The target is a universal stress protein from a Solirubrobacterales bacterium.

Target sequence: MSTAAPTNAPNTDSAPAGSRVLVLHEPGPAGTAALDLARELDLQEGANLTVVAVVPTAASGSRCGGSALEFNTIVKETVTNELDGARERLGQAAGRTSFELLVEGEDRSPEEWIAAGGFDLVLLPARRRPLRGSGHPAAARLRRATGAEVRIVQRPR

Starting binder sequence: SVEELKRIVIEALRDLNNKDLVEEARKALLELREKYPDMKIAVPYGGYVFPIPIDRLIAFYESL

Co-folded model of the target and the binder:
Amino acid sequence: MSTAAPTNAPNTDSAPAGSRVLVLHEPGPAGTAALDLARELDLQEGANLTVVAVVPTAASGSRCGGSALEFNTIVKETVTNELDGARERLGQAAGRTSFELLVEGEDRSPEEWIAAGGFDLVLLPARRRPLRGSGHPAAARLRRATGAEVRIVQRPR
Amino acid sequence: SVEELKRIVIEALRDLNNKDLVEEARKALLELREKYPDMKIAVPYGGYVFPIPIDRLIAFYESL
Repeated sequence: MSTAAPTNAPNTDSAPAGSRVLVLHEPGPAGTAALDLARELDLQEGANLTVVAVVPTAASGSRCGGSALEFNTIVKETVTNELDGARERLGQAAGRTSFELLVEGEDRSPEEWIAAGGFDLVLLPARRRPLRGSGHPAAARLRRATGAEVRIVQRPR
Repeated sequence: SVEELKRIVIEALRDLNNKDLVEEARKALLELREKYPDMKIAVPYGGYVFPIPIDRLIAFYESL
């Protein structure tokens, strides 16, 4: 005697075990929300996390000269502190997470680095703008450059 | 106004060889610290925005 059980067939939440997930961390509530989603994916689904932050650099020879280069040190300190904060926010997931500081102007751009990484999912924090720019400037480029799903994460309401 | 003081600080970062702008920025930072010591200034740089504490910006301008 077999009876087919009624099935609710919801769309299952679906990052498979072992998915490679990149988070582009930026300061602010959307960046925090992206970390929280990544933490949930690691804890609930075994995602392999990589958290990156980008250090822009001023071109040498700007009219600020050597003082602009000294300000790059403050920017790098700030980004390093943001990654330390991300490590703390991830808690237990941090031990299984790669943290990468990507400096613009090196051999590979940050986008080329991300494209080479074989990620299945890329989380980008939303940048706030009404009706315009309510995404992330890198999203279209990353969708073209990777085979990854690119998801823009909104700040909590 | 707070937003004018923030703008003075940010503007000086674009021309650090201008001694008058640097001095205005130092004064603006001290005024902001007086009222808002825990404030961070959202500094645009390289297409990103970085919230930098007042005291760190003071230390930077003092090092010039």

Every structure and binding change here is computed, not measured.

The first mutant is I41V/F50V. On the binder's first strand, Ile41 makes no stable contact, while Phe50 on the second lies against the target's Pro56, Val75, Thr78 and Val79. The predicted result for binding is a gain over the starting design, so this becomes the working design. Val50 keeps only Val75 and Thr78, and the binder's Lys40 gains a salt bridge to the target's Glu82. A smaller side chain may let the strands settle better, though neither mutation is tested alone.

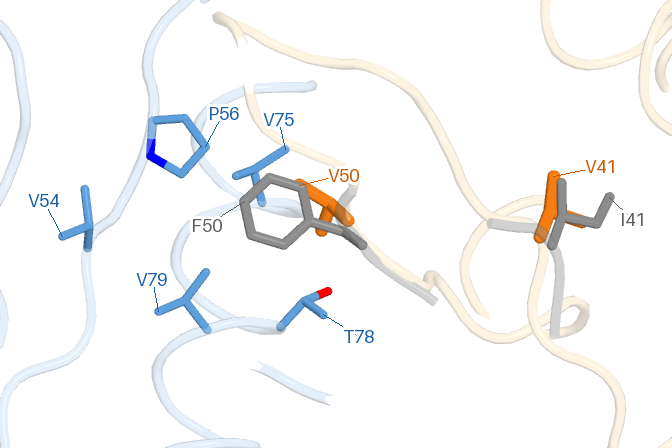
F50V and I41V near the target's Pro56, Val75, Thr78 and Val79, with old side chains gray, new ones orange and target residues blue. Throughout, dashed lines are the polar contacts of just the one model drawn; the text counts only contacts that most of the models share.

V43I/Y45M/I52Y alters three strand positions that all touch the target's Phe71. Tyr45 also covers target residues Pro56 to Ala58 and Val75 and hydrogen-bonds to Asn72, while Ile52 reaches Ile74. Binding is expected to decrease sharply relative to the working design. The pose shifts, Ile43 loses Phe71, and Met45 gives up Ala58 and Asn72, although Tyr52 gains a hydrogen bond to the Phe71 backbone. Extra bulk at 43 or 52 may push the binder out of place.

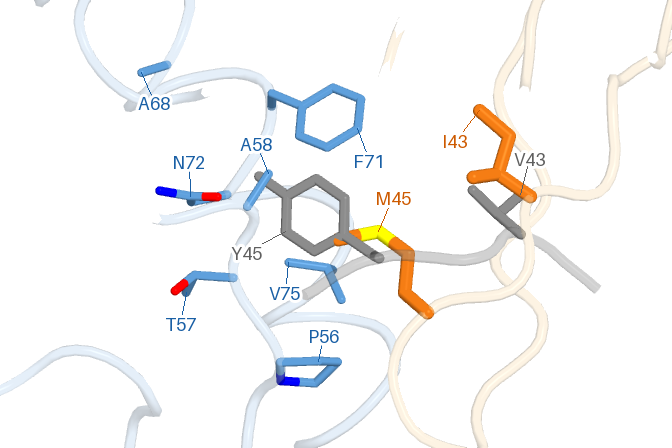
Y45M and V43I with the target's Pro56, Thr57, Ala58, Phe71, Asn72 and Val75.

L16P/Y45D replaces the same tyrosine along with Leu16, a loop residue resting on the target's Cys64. Affinity is estimated to be lower than that of the working design. Pro16 still meets Cys64, but Asp45 holds no lasting contact and the binder moves. A short, charged side chain probably cannot cover this largely nonpolar patch.

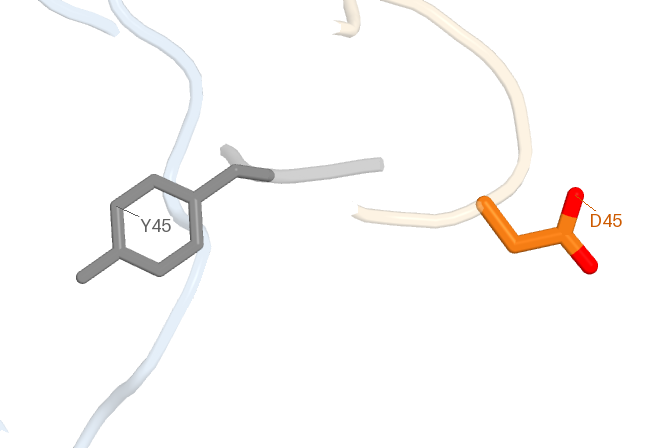
Y45D, with the old binder laid onto the new pose and no target residue near enough to draw.

In R14M/L16Y/N17S/R56E, the outgoing Arg14 grazes the target's Arg63, Leu16 touches its Cys64, and Asn17 has no regular partner. Arg56, on the binder's third helix, forms a salt bridge with the target's Glu77. In silico, this looks like a major downgrade. No reliable pose emerges, so there are no new contacts to read. Glu56 would put a negative charge beside Glu77, a plausible cause among the four mutations.

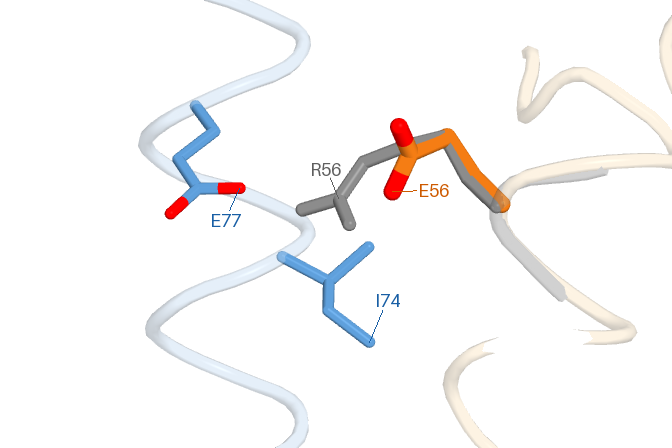
R56E, laid onto the earlier design's pose, beside the target's Ile74 and Glu77.

L13F/P44R/R56K/F60G changes that arginine differently. Leu13, on the first helix, touches the target's Phe71, Pro44 has no stable contact, and Phe60, on the third helix, lies against the target's Phe71 and Ile74. The computed result is a heavy loss relative to the working design. Phe13 keeps Phe71 and Lys56 preserves the salt bridge, but Gly60 hardly reaches the target and the pose shifts. Glycine removes a hydrophobic ring and tends to loosen helices, making it the likeliest cause.

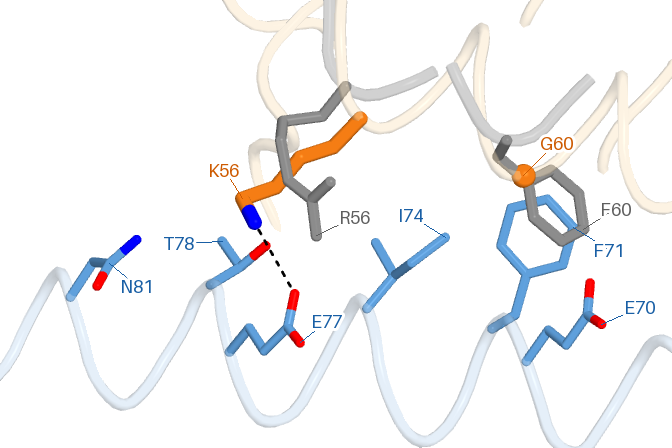
R56K and F60G with the target's Glu70, Phe71, Ile74 and Glu77.

R14K/L21K/P51E/Y61F involves one firm contact, between the binder's strand residue Pro51 and the target's Pro27. Arg14 only brushes the target's Arg63, and Leu21 and Tyr61 have no consistent partners. Binding is expected to decrease. Glu51 still touches Pro27, but the binder's Val43 and Ile52 lose the target's Phe71 and Ile74, respectively, while a few contacts form elsewhere. Replacing a rigid proline may disturb the strand, though the contacts do not settle the cause.

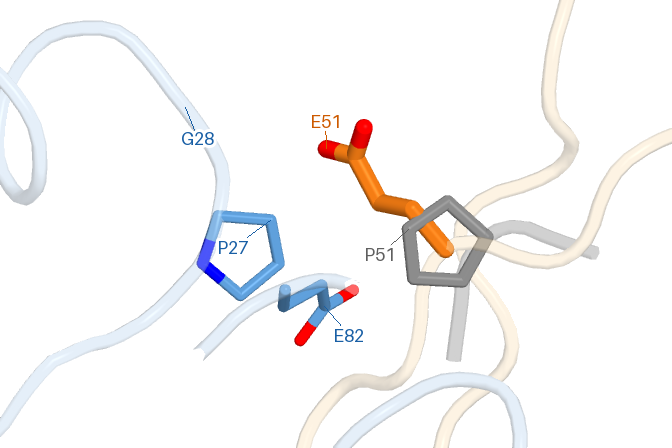
P51E with the target's Pro27, Gly28 and Glu82.

L21K/Y45M/G47D combines two mutations already seen with one in the loop between the strands, where Gly47 skims the target's Arg127. Leu21 sits off the interface, and Tyr45 spans the patch from the target's Pro56 to Val75. Affinity is estimated to be higher, and this mutant becomes the working design. Met45 keeps the patch except for Asn72, Asp47 makes a backbone hydrogen bond to Arg127, and the binder's Ser63 gains a hydrogen bond to the target's Glu70. An acid plausibly suits the arginine's neighborhood, and flexible methionine seems able to cover the nonpolar surface. Met45 alone is therefore unlikely to explain the loss with V43I/Y45M/I52Y.

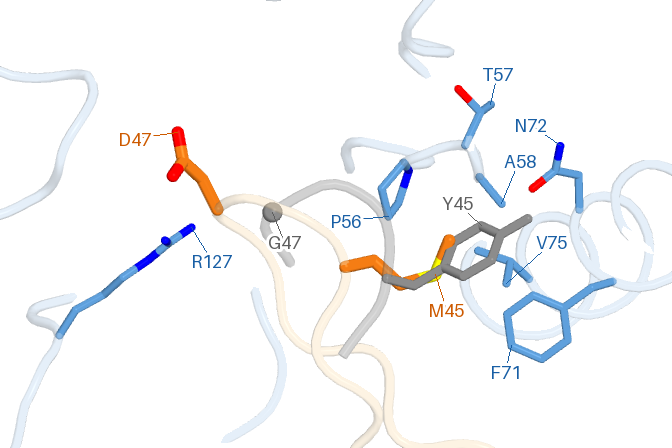
Y45M and G47D with the target's Pro56, Phe71, Asn72, Val75 and Arg127.

D47G/I52V/F60H/Y61F removes the aspartate bonded to the target's Arg127. It also changes Ile52, which touches the target's Phe71, Phe60, which meets its Ser67, Phe71 and Ile74, and the noncontacting Tyr61. The computation suggests a steep downgrade, and it cannot place the binder with confidence. A smaller residue at 52 and a more polar ring at 60 may weaken the packing around Phe71 just as the loop loses its charge.

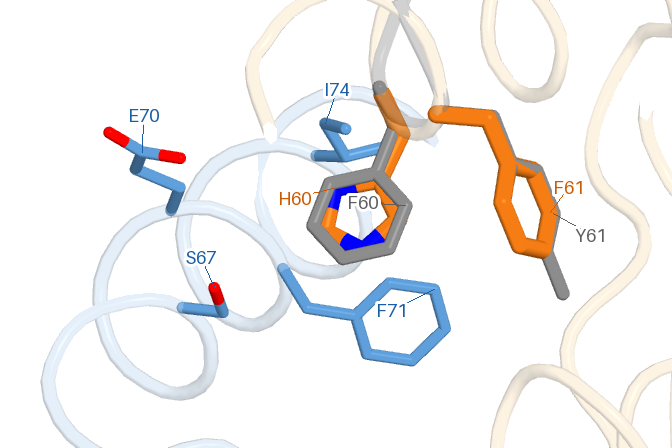
F60H and Y61F, laid onto the earlier design's pose, near the target's Ser67, Glu70, Phe71 and Ile74.

L16I/P51Q/I52M/F60I changes four contacting residues: Leu16 on the target's Cys64, Pro51 on its Pro27, and Ile52 and Phe60 on its Phe71. The predicted result is a large loss relative to the working design. Ile16 adds the target's Arg63 and Gly65, and Gln51 keeps Pro27, but Met52 leaves Phe71 for Thr78 and Ile60 loses Ser67. Hydrophobicity alone seems insufficient around Phe71, where shape probably matters too.

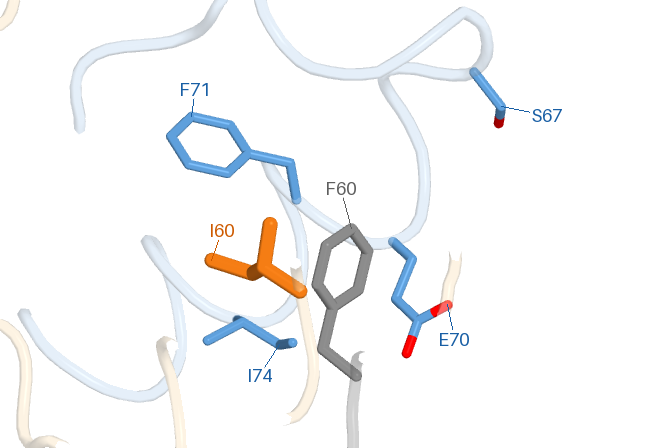
F60I with the target's Ser67, Glu70, Phe71 and Ile74.

In Y48M/P53S, both sites are on the second strand, with Tyr48 against the target's Val54 and Pro56 and Pro53 just reaching its Thr78. Binding is expected to decrease. Met48 keeps both partners, while Ser53 has no stable contact. The contacts explain little here, though a flat ring may fit better at 48, or proline may stiffen the strand's end.

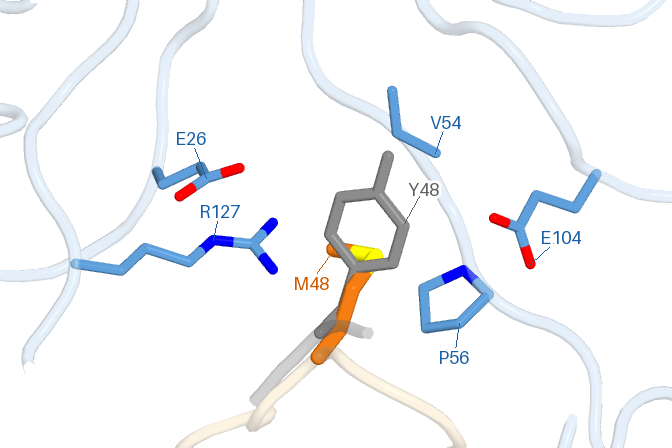
Y48M with the target's Glu26, Val54, Pro56, Glu104 and Arg127.

L16M/Y48N/R56I/L57W revisits that tyrosine and Leu16, the partner of the target's Cys64. Arg56 contacts the target's Ile74 and Glu77, and Leu57 lightly touches its Phe71. Affinity is estimated to be much lower than that of the working design, with no dependable pose. Asn48 offers little nonpolar surface, Ile56 cannot form a salt bridge, and Trp57 adds bulk, so any of these could contribute.

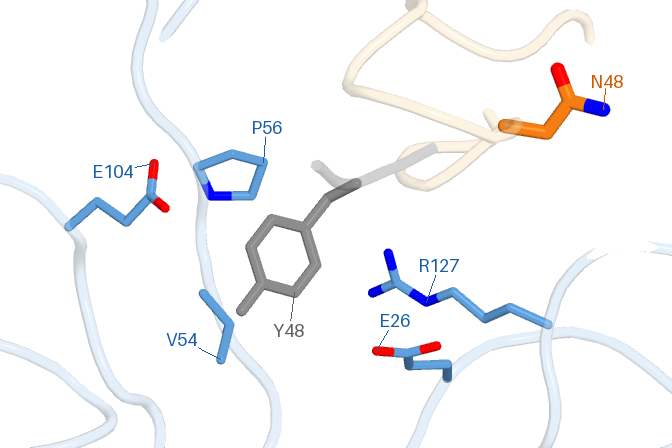
Y48N, laid onto the earlier design's pose, near the target's Val54, Pro56 and Glu104.

L5K/I10V/D55N/S63H changes three helix residues without steady target contacts, plus Ser63, which hydrogen-bonds to the target's Glu70. In silico, this looks like an upgrade, and it becomes the working design. His63 keeps the hydrogen bond and Val10 just reaches the target's Arg63. These small differences do not explain the gain. The binder becomes more positive, which might suit the target's nearby glutamates, but no single mutation can be credited.

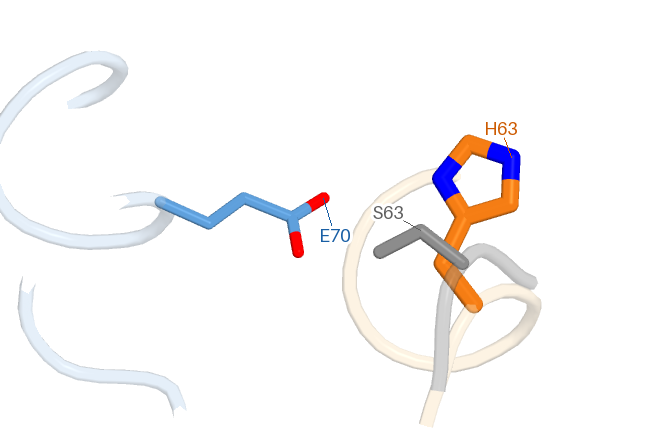
S63H beside the target's Glu70.

V43L/L57F/F60W enlarges three side chains around the target's Phe71. Val43 and Leu57 touch it only lightly, while Phe60 lies against it and the target's Ser67, Glu70 and Ile74. The computed result is a severe loss relative to the working design. No convincing pose is found, perhaps because the space around Phe71 cannot take so much added volume.

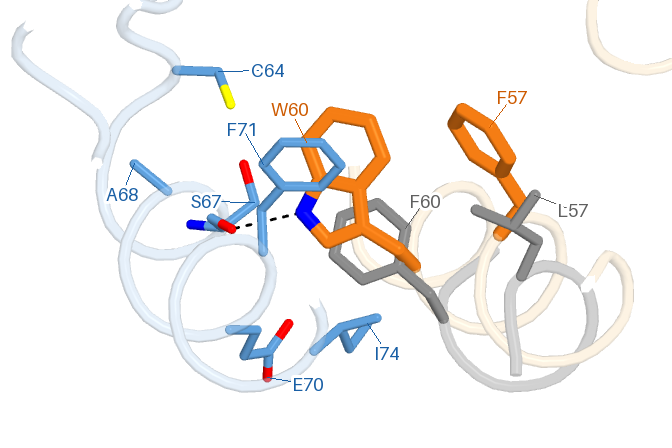
F60W and L57F with the target's Ser67, Glu70, Phe71 and Ile74.

M45Y/D47G/H63S restores three starting residues. In the working design, Met45 covers its nonpolar patch and His63 bonds to the target's Glu70. Asp47, besides its bond to the target's Arg127, now touches Pro137 and forms a salt bridge with Arg141. Binding is expected to decrease greatly. Tyr45 recovers its hydrogen bond to the target's Asn72, but Gly47 retains only a faint touch on Arg127, and Ser63 scarcely meets Glu70. The polar contacts lost at 47 and 63 probably outweigh the one regained.

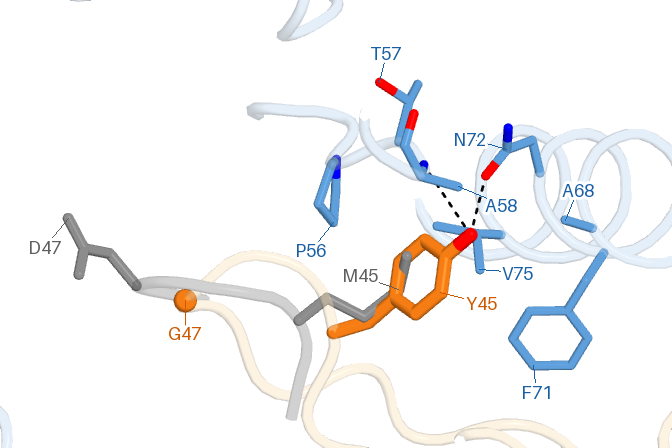
M45Y and D47G with the target's Pro56, Thr57, Ala58, Phe71, Asn72 and Val75.

D15E/L16K/F60A changes Asp15, which brushes the target's Arg63, Leu16 on its Cys64, and Phe60 on its helix around Phe71. Affinity is estimated to be far lower than that of the working design. Glu15 has no stable partner, Lys16 leaves Cys64 and grazes the target's Ser67, and Ala60 only skims Phe71 and Ile74. Alanine suits helices, so lost hydrophobic packing at 60 and 16 is a likelier explanation than a loosened helix.

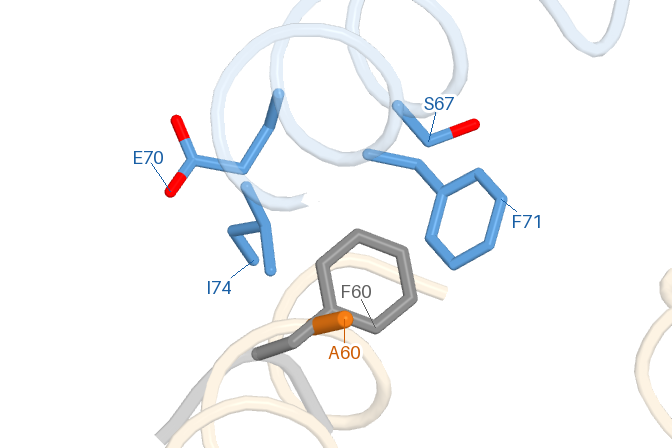
F60A with the target's Ser67, Glu70, Phe71 and Ile74.

L13Q/L64F alters Leu13, which rests against the target's Arg63 and Phe71, and the terminal Leu64, which just reaches its Ser67. The computation points to a downgrade. Phe64 makes fuller contact with Ser67, while Gln13 keeps Phe71 but loses Arg63. A polar amide is probably a poorer neighbor than leucine for the aromatic ring, though the two mutations are not separated.

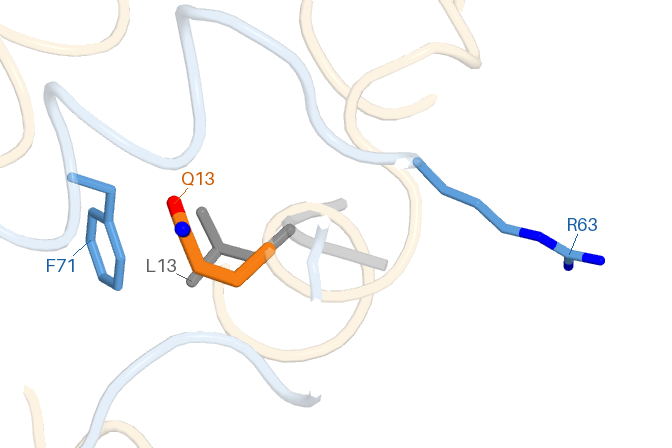
L13Q with the target's Arg63 and Phe71.

The best design overall carries I41V/F50V, L21K/Y45M/G47D and L5K/I10V/D55N/S63H. It is predicted to bind far better than the starting design, with a confidently modelled interface.

Final binder sequence: SVEEKKRIVVEALRDLNNKDKVEEARKALLELREKYPDMKVAVPMGDYVVPIPINRLIAFYEHL

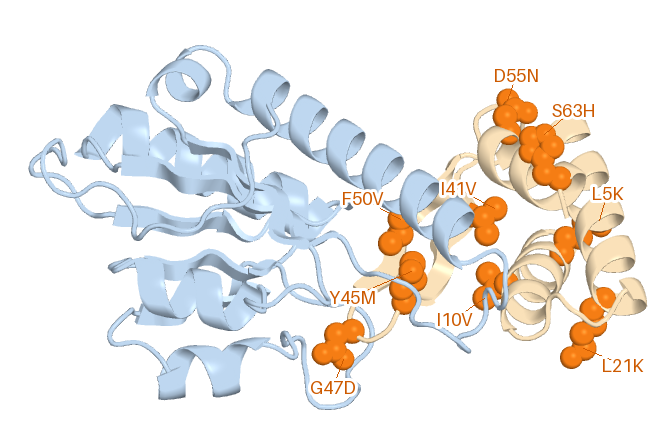
The whole final complex, with the target pale blue, the binder pale orange and side chains that differ from the start shown as orange spheres.

The predictions favor a closely fitted hydrophobic center around the target's Phe71, Ile74 and Val75, supplied by the binder's Leu13, Met45, Val50, Ile52 and Phe60. Every mutant that replaces Phe60 or Ile52 is predicted to bind much worse, although each carries other mutations too. At the edges, they favor Tyr48 against the target's Val54 and Pro56, Pro51 against its Pro27, and Leu16 against its Cys64.

Around that center, the predictions favor complementary polar groups: an acid at binder position 47 for the target's Arg127 and Arg141, positive side chains at 40 and 56 for its Glu82 and Glu77, and a hydrogen-bonding histidine at 63 for its Glu70. They argue against added bulk around Phe71, a smaller or more polar residue at 60, short polar side chains at 45 and 48, and an acid facing Glu77.